Interviewer: The target is a hemerythrin domain-containing protein from Ignavibacteriota, with this sequence: MRRHPCLIALSHDHHHGLLLAQLLKKDAPPYKTLPQTTEGKIEYALNAWTHELEKHFINEEEILFPFIKGRDDILDELIVKIISEHRTLENLFVNIENADNKIEHLDKIGLALESHIRLEERELFRKIQEVFSSDELDVLEGKIEPVKPKE

The starting design is a 73-residue minibinder: MSKLERELLEAIIQYFGLIAFFFRIKAAIEDVSKFGDPPIMKKAEKDLENIFKHIEEVKEEVKRLKKKVEKSQ

The predicted pose of the binder on its target:
């Protein structure tokens, strides 16, 4: 089943987020196109949070979730869980520089971010398209745009 | 262990680490690339191709270091 156009922008954001998640895990190998030092990974993660992920969460919480809320009990439970995960991830990102063990803290972000994105792609987006018709979702066309990857 | 032998070990570790990294990324983006539009699929293919090229580069470095270790014995 193809992603409805209103969700494709969010899936574009998720692609970059999944790559970020793999970079932040503590067993990530040296890979020359991405930061290799802990300091470089911190800078990369904070930049991605500030310029991409924060906006992504806002798009979901302020545009998508209000539109889909109240239609289905399972979907509403997923929304509550996802919002809780947004708060957890936000706290992890803003506390990177305060962390005692930066490597373990980044690893925690990587694991949490990957699990979160998979929950959205595998459970949330699937359920949205099961509950809502394509015509209903067309109302959201143009209201959610992808956050731009940084060059 | 000699300096050269340590360099070889580190290259071998990086080689297998990059292979694991490739498959983790491939698995991680599968849902996005499977249901996405052509630009998402192209971006995912490019990212995987870049990692694969890096795997091949480290593979050649491992071969080079193996020969050096053999000559030093």
């Amino acid at each position: 089943m193809r992603r409805h156009p209103c969700l494709i922008a969010l899936s574009h954001d998720h692609h970059h987020g999944l790559l970020l998640a793999q970079l932040l895990k503590k067993d990530a190998p040296p890979y020359k196109t991405l930061p290799q030092t802990t300091e470089g990974k911190i800078e990369y993660a904070l930049n991605a949070w500030t310029h991409e992920l924060e906006k992504h969460f806002i798009n979901e919480e302020e545009i998508l979730f209000p539109f889909i809320k109240g239609r289905d009990d399972i979907l509403d439970e997923l929304i509550v869980k996802i919002i809780s995960e947004h708060r957890t991830l936000e706290n992890l990102f803003v506390n990177i520089e305060n962390a005692d063990n930066k490597i373990e803290h980044l690893d925690k972000i990587g694991l949490a971010l990957e699990s979160h994105i998979r929950l959205e792609e595998r459970e949330l987006f699937r359920k949205i398209q099961e509950v809502f018709s394509s015509d209903e979702l067309d109302v959201l066309e143009g209201k959610i745009e992808p956050v731009k990857p940084k060059e | 262990m000699s300096k050269l032998e340590r360099e070889l070990l580190e290259a071998i570790i990086q080689y297998f680490g990059l292979i694991a990294f490739f498959f983790r990324i491939k698995a991680a983006i599968e849902d996005v690339s499977k249901f996405g539009d052509p630009p998402i699929m192209k971006k995912a293919e490019k990212d995987l191709e870049n990692i694969f090229k890096h795997i091949e580069e480290v593979k050649e470095e491992v071969k080079r270091l193996k020969k050096k270790v053999e000559k030093s014995q």

Where does it sit?

Designer: Its two helices lie against the target's helix carrying His12, His15, Leu18 and Gln22, reaching the loop from Pro29 to Lys32 and a neighbouring helix bearing Arg122. All structures and binding effects here come from a prediction model, not from laboratory tests.

Interviewer: Take D47I, in the binder's second helix. What does Asp47 do?

Designer: It hydrogen-bonds to target His15. The mutant ranks lower. Isoleucine reaches target Leu19 but cannot make that bond, and backbone bonds with the target loop also disappear. The histidine probably favors a polar partner.

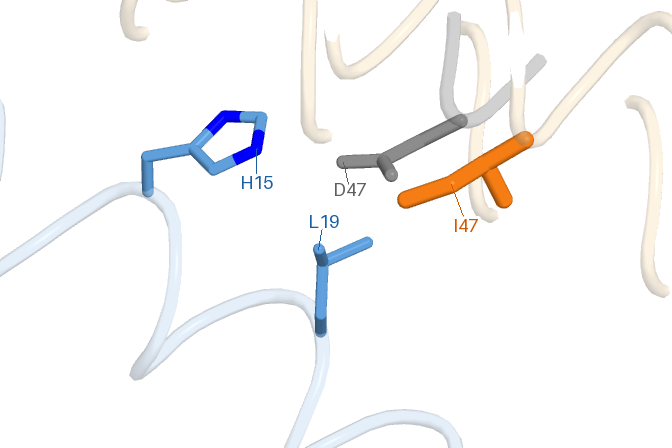
D47I beside target His15 and Leu19, with the old side chain gray, the new one orange and target residues blue. These views use one predicted model apiece and draw its polar contacts as dashes; the text goes by what most predictions agree on, which may be fewer bonds.

Interviewer: And P39E, in the same helix?

Designer: Pro39 only grazes target His12. This mutant ranks higher and becomes the working design. Glutamate merely brushes target His12 and Lys150, and binder Phe35 loses a backbone bond, so contacts explain little. Removing proline may steady the helix.

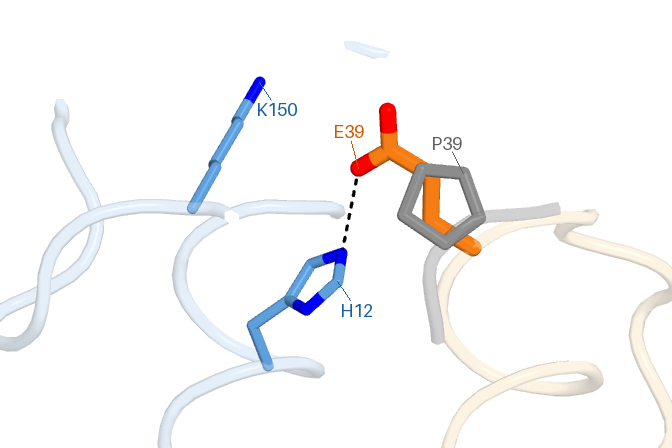
P39E with target His12 and Lys150.

Interviewer: What about D31E, in the first helix?

Designer: Asp31 forms salt bridges with target Arg118 and Arg122. The modelled interaction gets weaker. Glutamate touches both but bridges only Arg122, so the extra length may fit less comfortably.

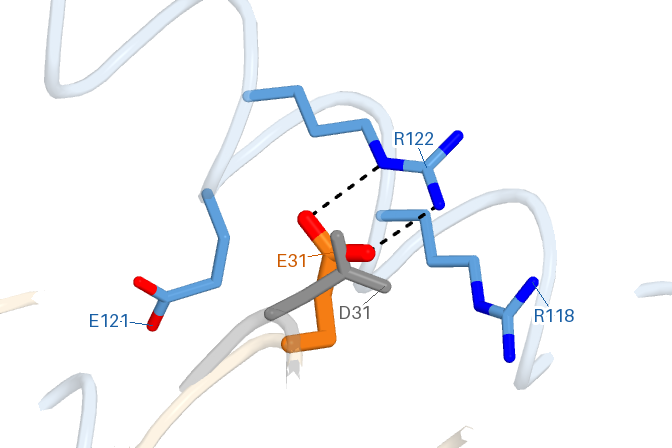
D31E with target Arg118, Glu121 and Arg122.

Interviewer: R24K also keeps its charge. What is nearby?

Designer: Arg24, in the first helix, pairs with target Asp27 and sits near the like-charged Lys25. The ranking is essentially unchanged, so arginine stays. Lysine keeps the salt bridge, suggesting either positive group serves.

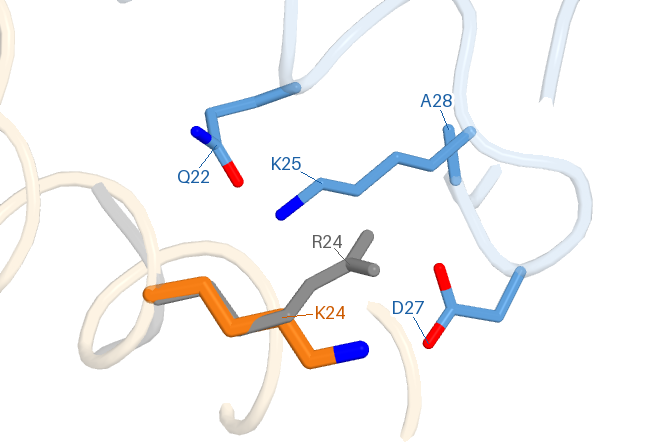
R24K with target Gln22, Lys25 and Asp27.

Interviewer: How about K43S?

Designer: Lys43, in the second helix, lies against target His15 and hydrogen-bonds to His16. The replacement is expected to hurt. Serine hardly reaches His15 and is probably too short to cover these histidines.

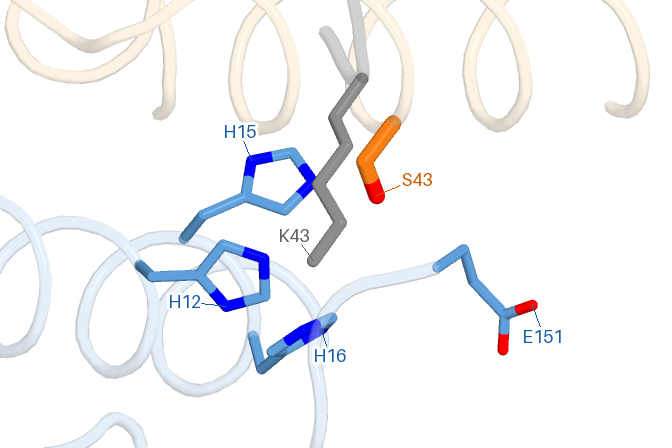
K43S with target His12, His15 and His16.

Interviewer: Suppose we combine D31E+V32A?

Designer: Asp31 bridges the two target arginines, while Val32 nestles against target Ser11, His14 and Glu121. The mutant ranks far lower. Glutamate keeps both bridges this time, but alanine has no lasting contact. Since D31E alone costs less, losing valine's bulk likely explains the further drop.

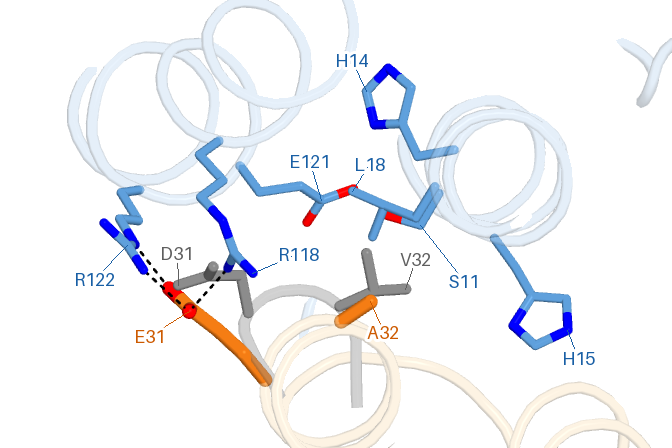
D31E+V32A with target Ser11, His14, Arg118, Glu121 and Arg122.

Interviewer: What happens with F35S?

Designer: Phe35 ends the first helix, resting on target Arg3. The mutant is more likely to bind, by the model, and is carried forward. Serine keeps that contact and restores a backbone-to-backbone bond with Arg3, while binder Ala28 and Val32 gain contacts. A smaller side chain may let the helix settle closer.

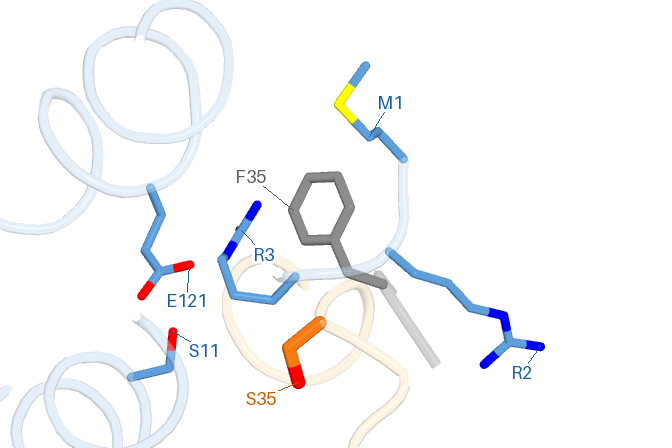
F35S with target Arg2, Arg3 and Ser11.

Interviewer: And its neighbour, with G36S?

Designer: Gly36, in the connecting loop, skims target Arg2. This one ranks lower. Serine adds no contact, and binder Ala28 and Val32 lose some of theirs. The turn may need glycine's backbone freedom.

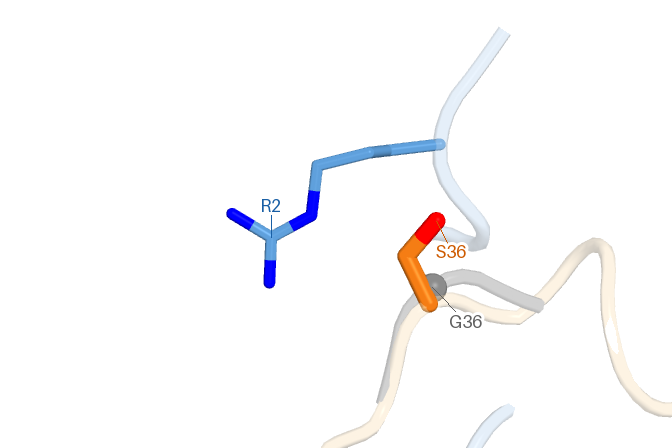
G36S with target Arg2.

Interviewer: What does G17V+I29N+D31Y replace?

Designer: In the first helix, Gly17 lies near target Pro29, Ile29 leans on His15, and Asp31 bridges the arginines. The modelled interaction weakens. Valine meets Pro29, and tyrosine spreads over target Leu18, Glu114 and both arginines. However, asparagine scarcely reaches His15, and binder Gln14 lets go of target Pro30. No single replacement can be blamed.

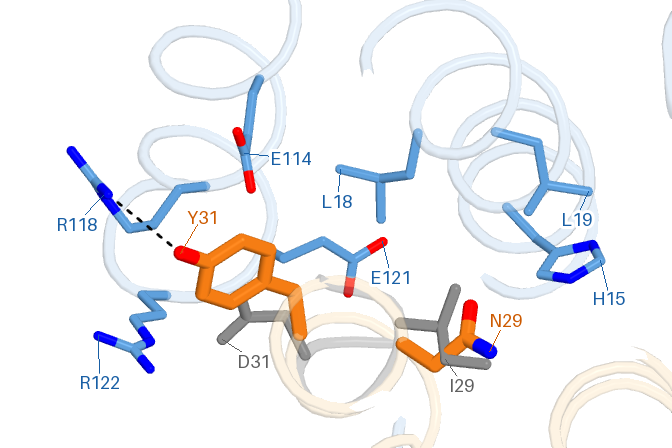
D31Y and I29N with target His15, Leu18, Glu114, Arg118 and Arg122.

Interviewer: What about L18F?

Designer: The binder's Leu18, in the first helix, sits against target Pro29 and Tyr31. The change is expected to hurt. Phenylalanine also touches Pro30, but binder Gln14 and His54 lose their hydrogen bonds to that loop's backbone. The ring may push the loop away.

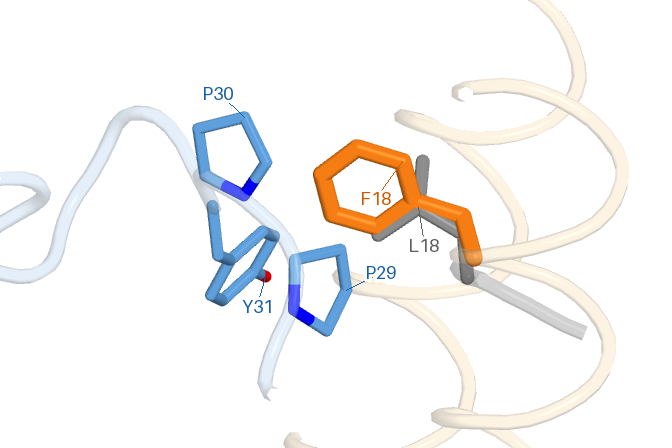
L18F with target Pro29, Pro30 and Tyr31.

Interviewer: And H54R, on the second helix?

Designer: His54 contacts target Tyr31 and Lys32, bonding to the latter's backbone. By the model, the mutant is less likely to bind. Arginine keeps only Tyr31, and binder Gln14 and Phe21 lose loop contacts. A long, positive side chain probably sits poorly beside Lys32.

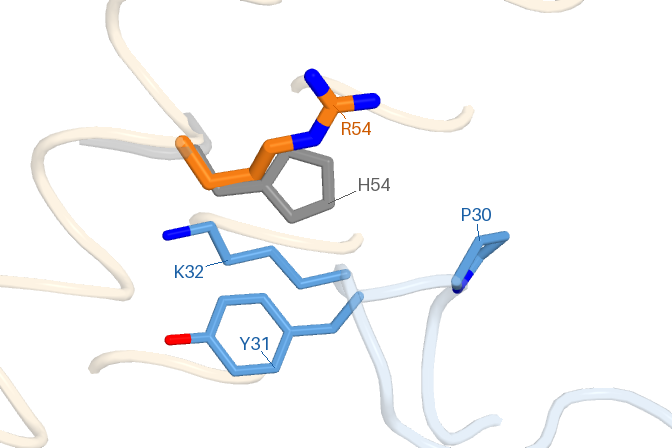
H54R with target Pro30, Tyr31 and Lys32.

Interviewer: How does I25T+K43M fare?

Designer: Ile25, in the first helix, touches target Leu19 and Gln22; Lys43 now bonds to His12 and rests on His15. The pair ranks higher and becomes the working design. Methionine covers both histidines without a charge. Threonine makes only light contact, while binder Arg24 gains hydrogen bonds to target Gln22. Either replacement could be responsible.

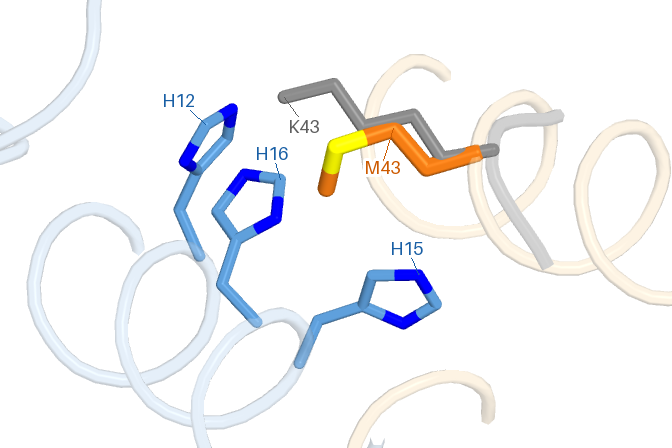
K43M with target His12, His15 and His16.

Interviewer: What about A28T?

Designer: Ala28, in the first helix, lightly touches target Leu18, Gln22 and Glu114. The modelled interaction gets weaker. Threonine adds hydrogen bonds to target Glu114 and Arg118, yet binder Arg24 loses its bond to Gln22's backbone. Extra bulk may shift the helix.

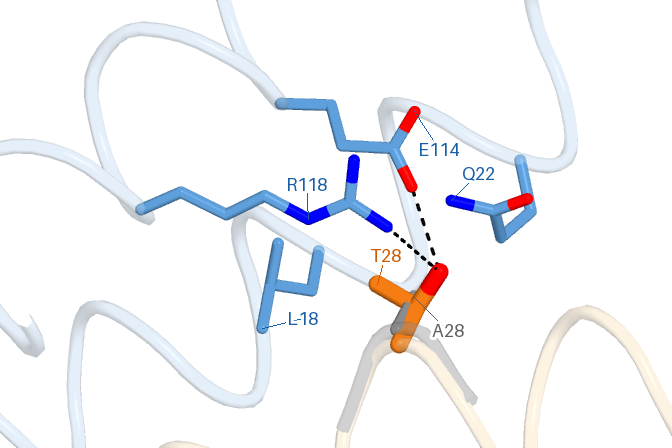
A28T with target Leu18, Gln22, Glu114 and Arg118.

Interviewer: Take D31L+N50L+H54N. What is there beforehand?

Designer: Asp31 pairs with target Arg122, Asn50 in the second helix grazes Tyr31, and His54 holds Tyr31 and Lys32. The combination is expected to help, and we keep it. Leu31 gives up the salt bridge to lie against target Leu18 and both arginines, perhaps along their nonpolar stems. Leu50 remains peripheral, and Asn54 preserves histidine's contacts. The credit cannot be divided.

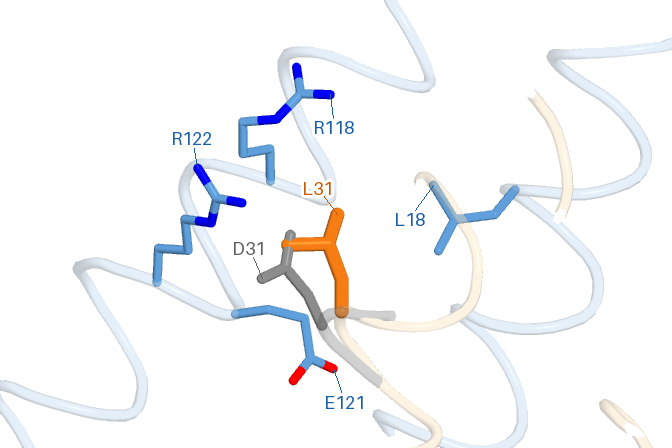
D31L with target Leu18, Arg118 and Arg122.

Interviewer: And A28L+E39D+L50I?

Designer: Ala28 sits lightly by target Leu18, Gln22 and Glu114, Glu39 now rests on His12, and Leu50 brushes Tyr31 and Thr33. The mutant ranks far lower. Leu28 presses on Gln22 and Glu114, Asp39 trades His12 for a salt bridge with target Lys150, and Ile50 meets Thr33. Binder Arg24, Thr25 and Leu31 lose contacts. Crowding at position 28 would agree with A28T, but it isn't isolated here.

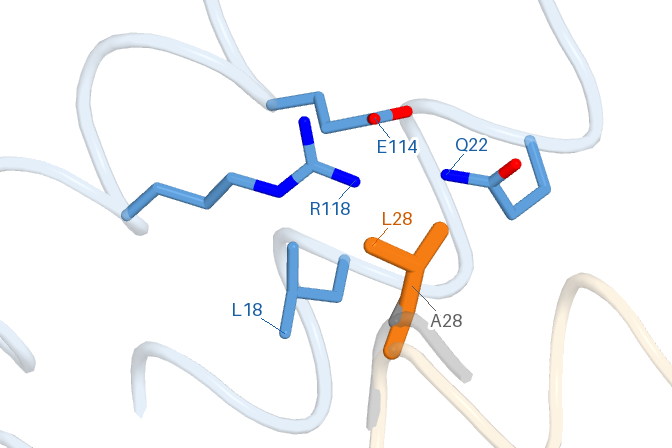
A28L with target Leu18, Gln22, Glu114 and Arg118.

Interviewer: What of A44F+D47E, both in the second helix?

Designer: Ala44 is just within reach of target His15, which Asp47 hydrogen-bonds. The modelled interaction becomes much weaker. Phenylalanine gains nothing, and glutamate touches target His15 and Leu19 without the bond. As with D47I, that loss may matter, though the bulky ring could contribute.

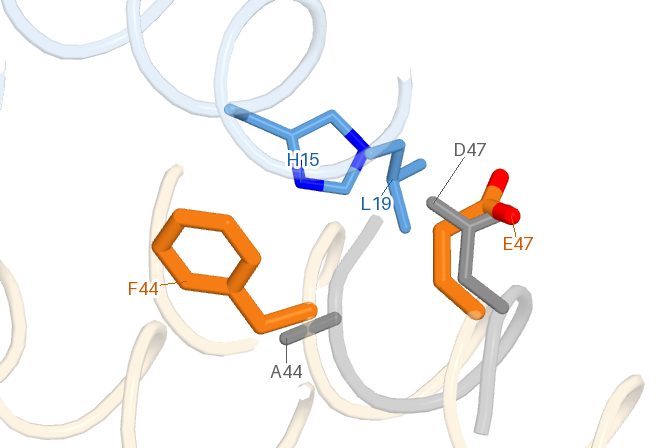
D47E and A44F with target His15 and Leu19.

Interviewer: How about I40M+L50I+I51E?

Designer: Along the second helix, Ile40 contacts target Ser11 and His12, Leu50 skims Tyr31 and Thr33, and Ile51 lies against Tyr31. This mutant is far less likely to bind, by the model. Met40 and Ile50 keep similar contacts, and Glu51 adds a backbone bond to Tyr31, but binder Gln14 and Phe21 lose loop contacts. A charge beside the tyrosine ring is one plausible cause.

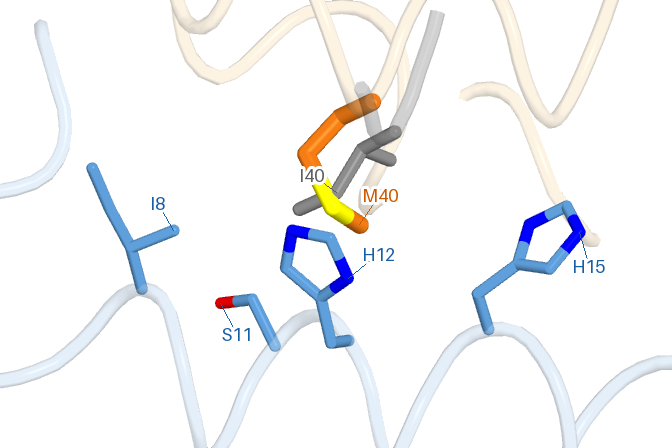
I40M with target Ile8, Ser11, His12 and His15.

Interviewer: And I51N?

Designer: Ile51 supports target Tyr31. The mutant ranks far lower. Asparagine still touches the tyrosine, but binder Gln14 and Asn54 lose their bonds to the loop backbone. A nonpolar side chain here probably keeps this patch in place.

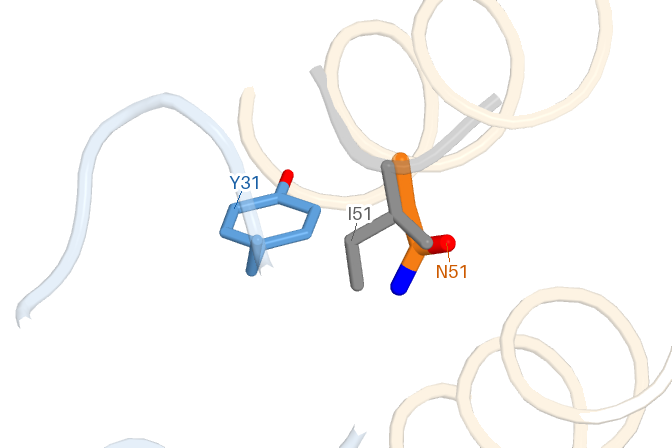
I51N with target Tyr31.

Interviewer: Which design comes out best overall?

Designer: The one carrying I25T+D31L+F35S+P39E+K43M+N50L+H54N. It ranks far above the start, with a confidently predicted interface: MSKLERELLEAIIQYFGLIAFFFRTKAAIELVSKSGDPEIMKMAEKDLELIFKNIEEVKEEVKRLKKKVEKSQ

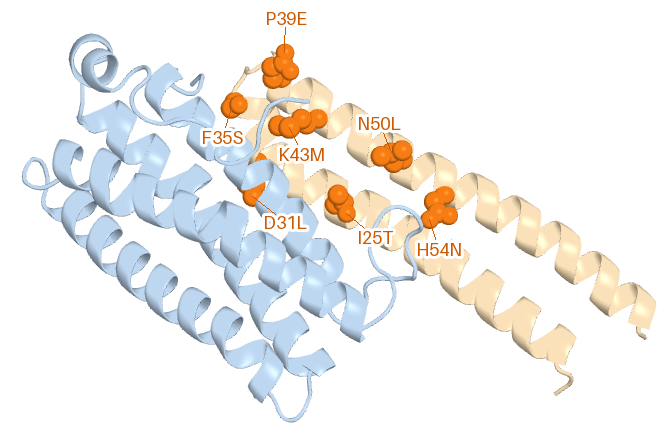
The final complex, with the target pale blue, the binder pale orange and side chains that differ from the start as orange spheres.

Interviewer: So what does this target want from a binder?

Designer: At the target loop around Tyr31, the predictions favor nonpolar support from binder Leu18, Phe21 and Ile51, with Gln14 and Asn54 bonding to the loop's backbone. At the target histidines, they favor Asp47 as a hydrogen-bond partner and a long side chain such as methionine at 43. Binder Val32 supplies nonpolar bulk, and leucine at 31 fits by the target arginines, though it arrives with other replacements. Small residues suit binder positions 28, 35 and 36, and glutamate is preferred to proline at 39.

The predictions argue against polar residues at binder position 51, arginine at 54, added bulk at 18 or 28, and shrinking 32 or 43. A new contact often comes with a lower ranking when existing ones are lost nearby.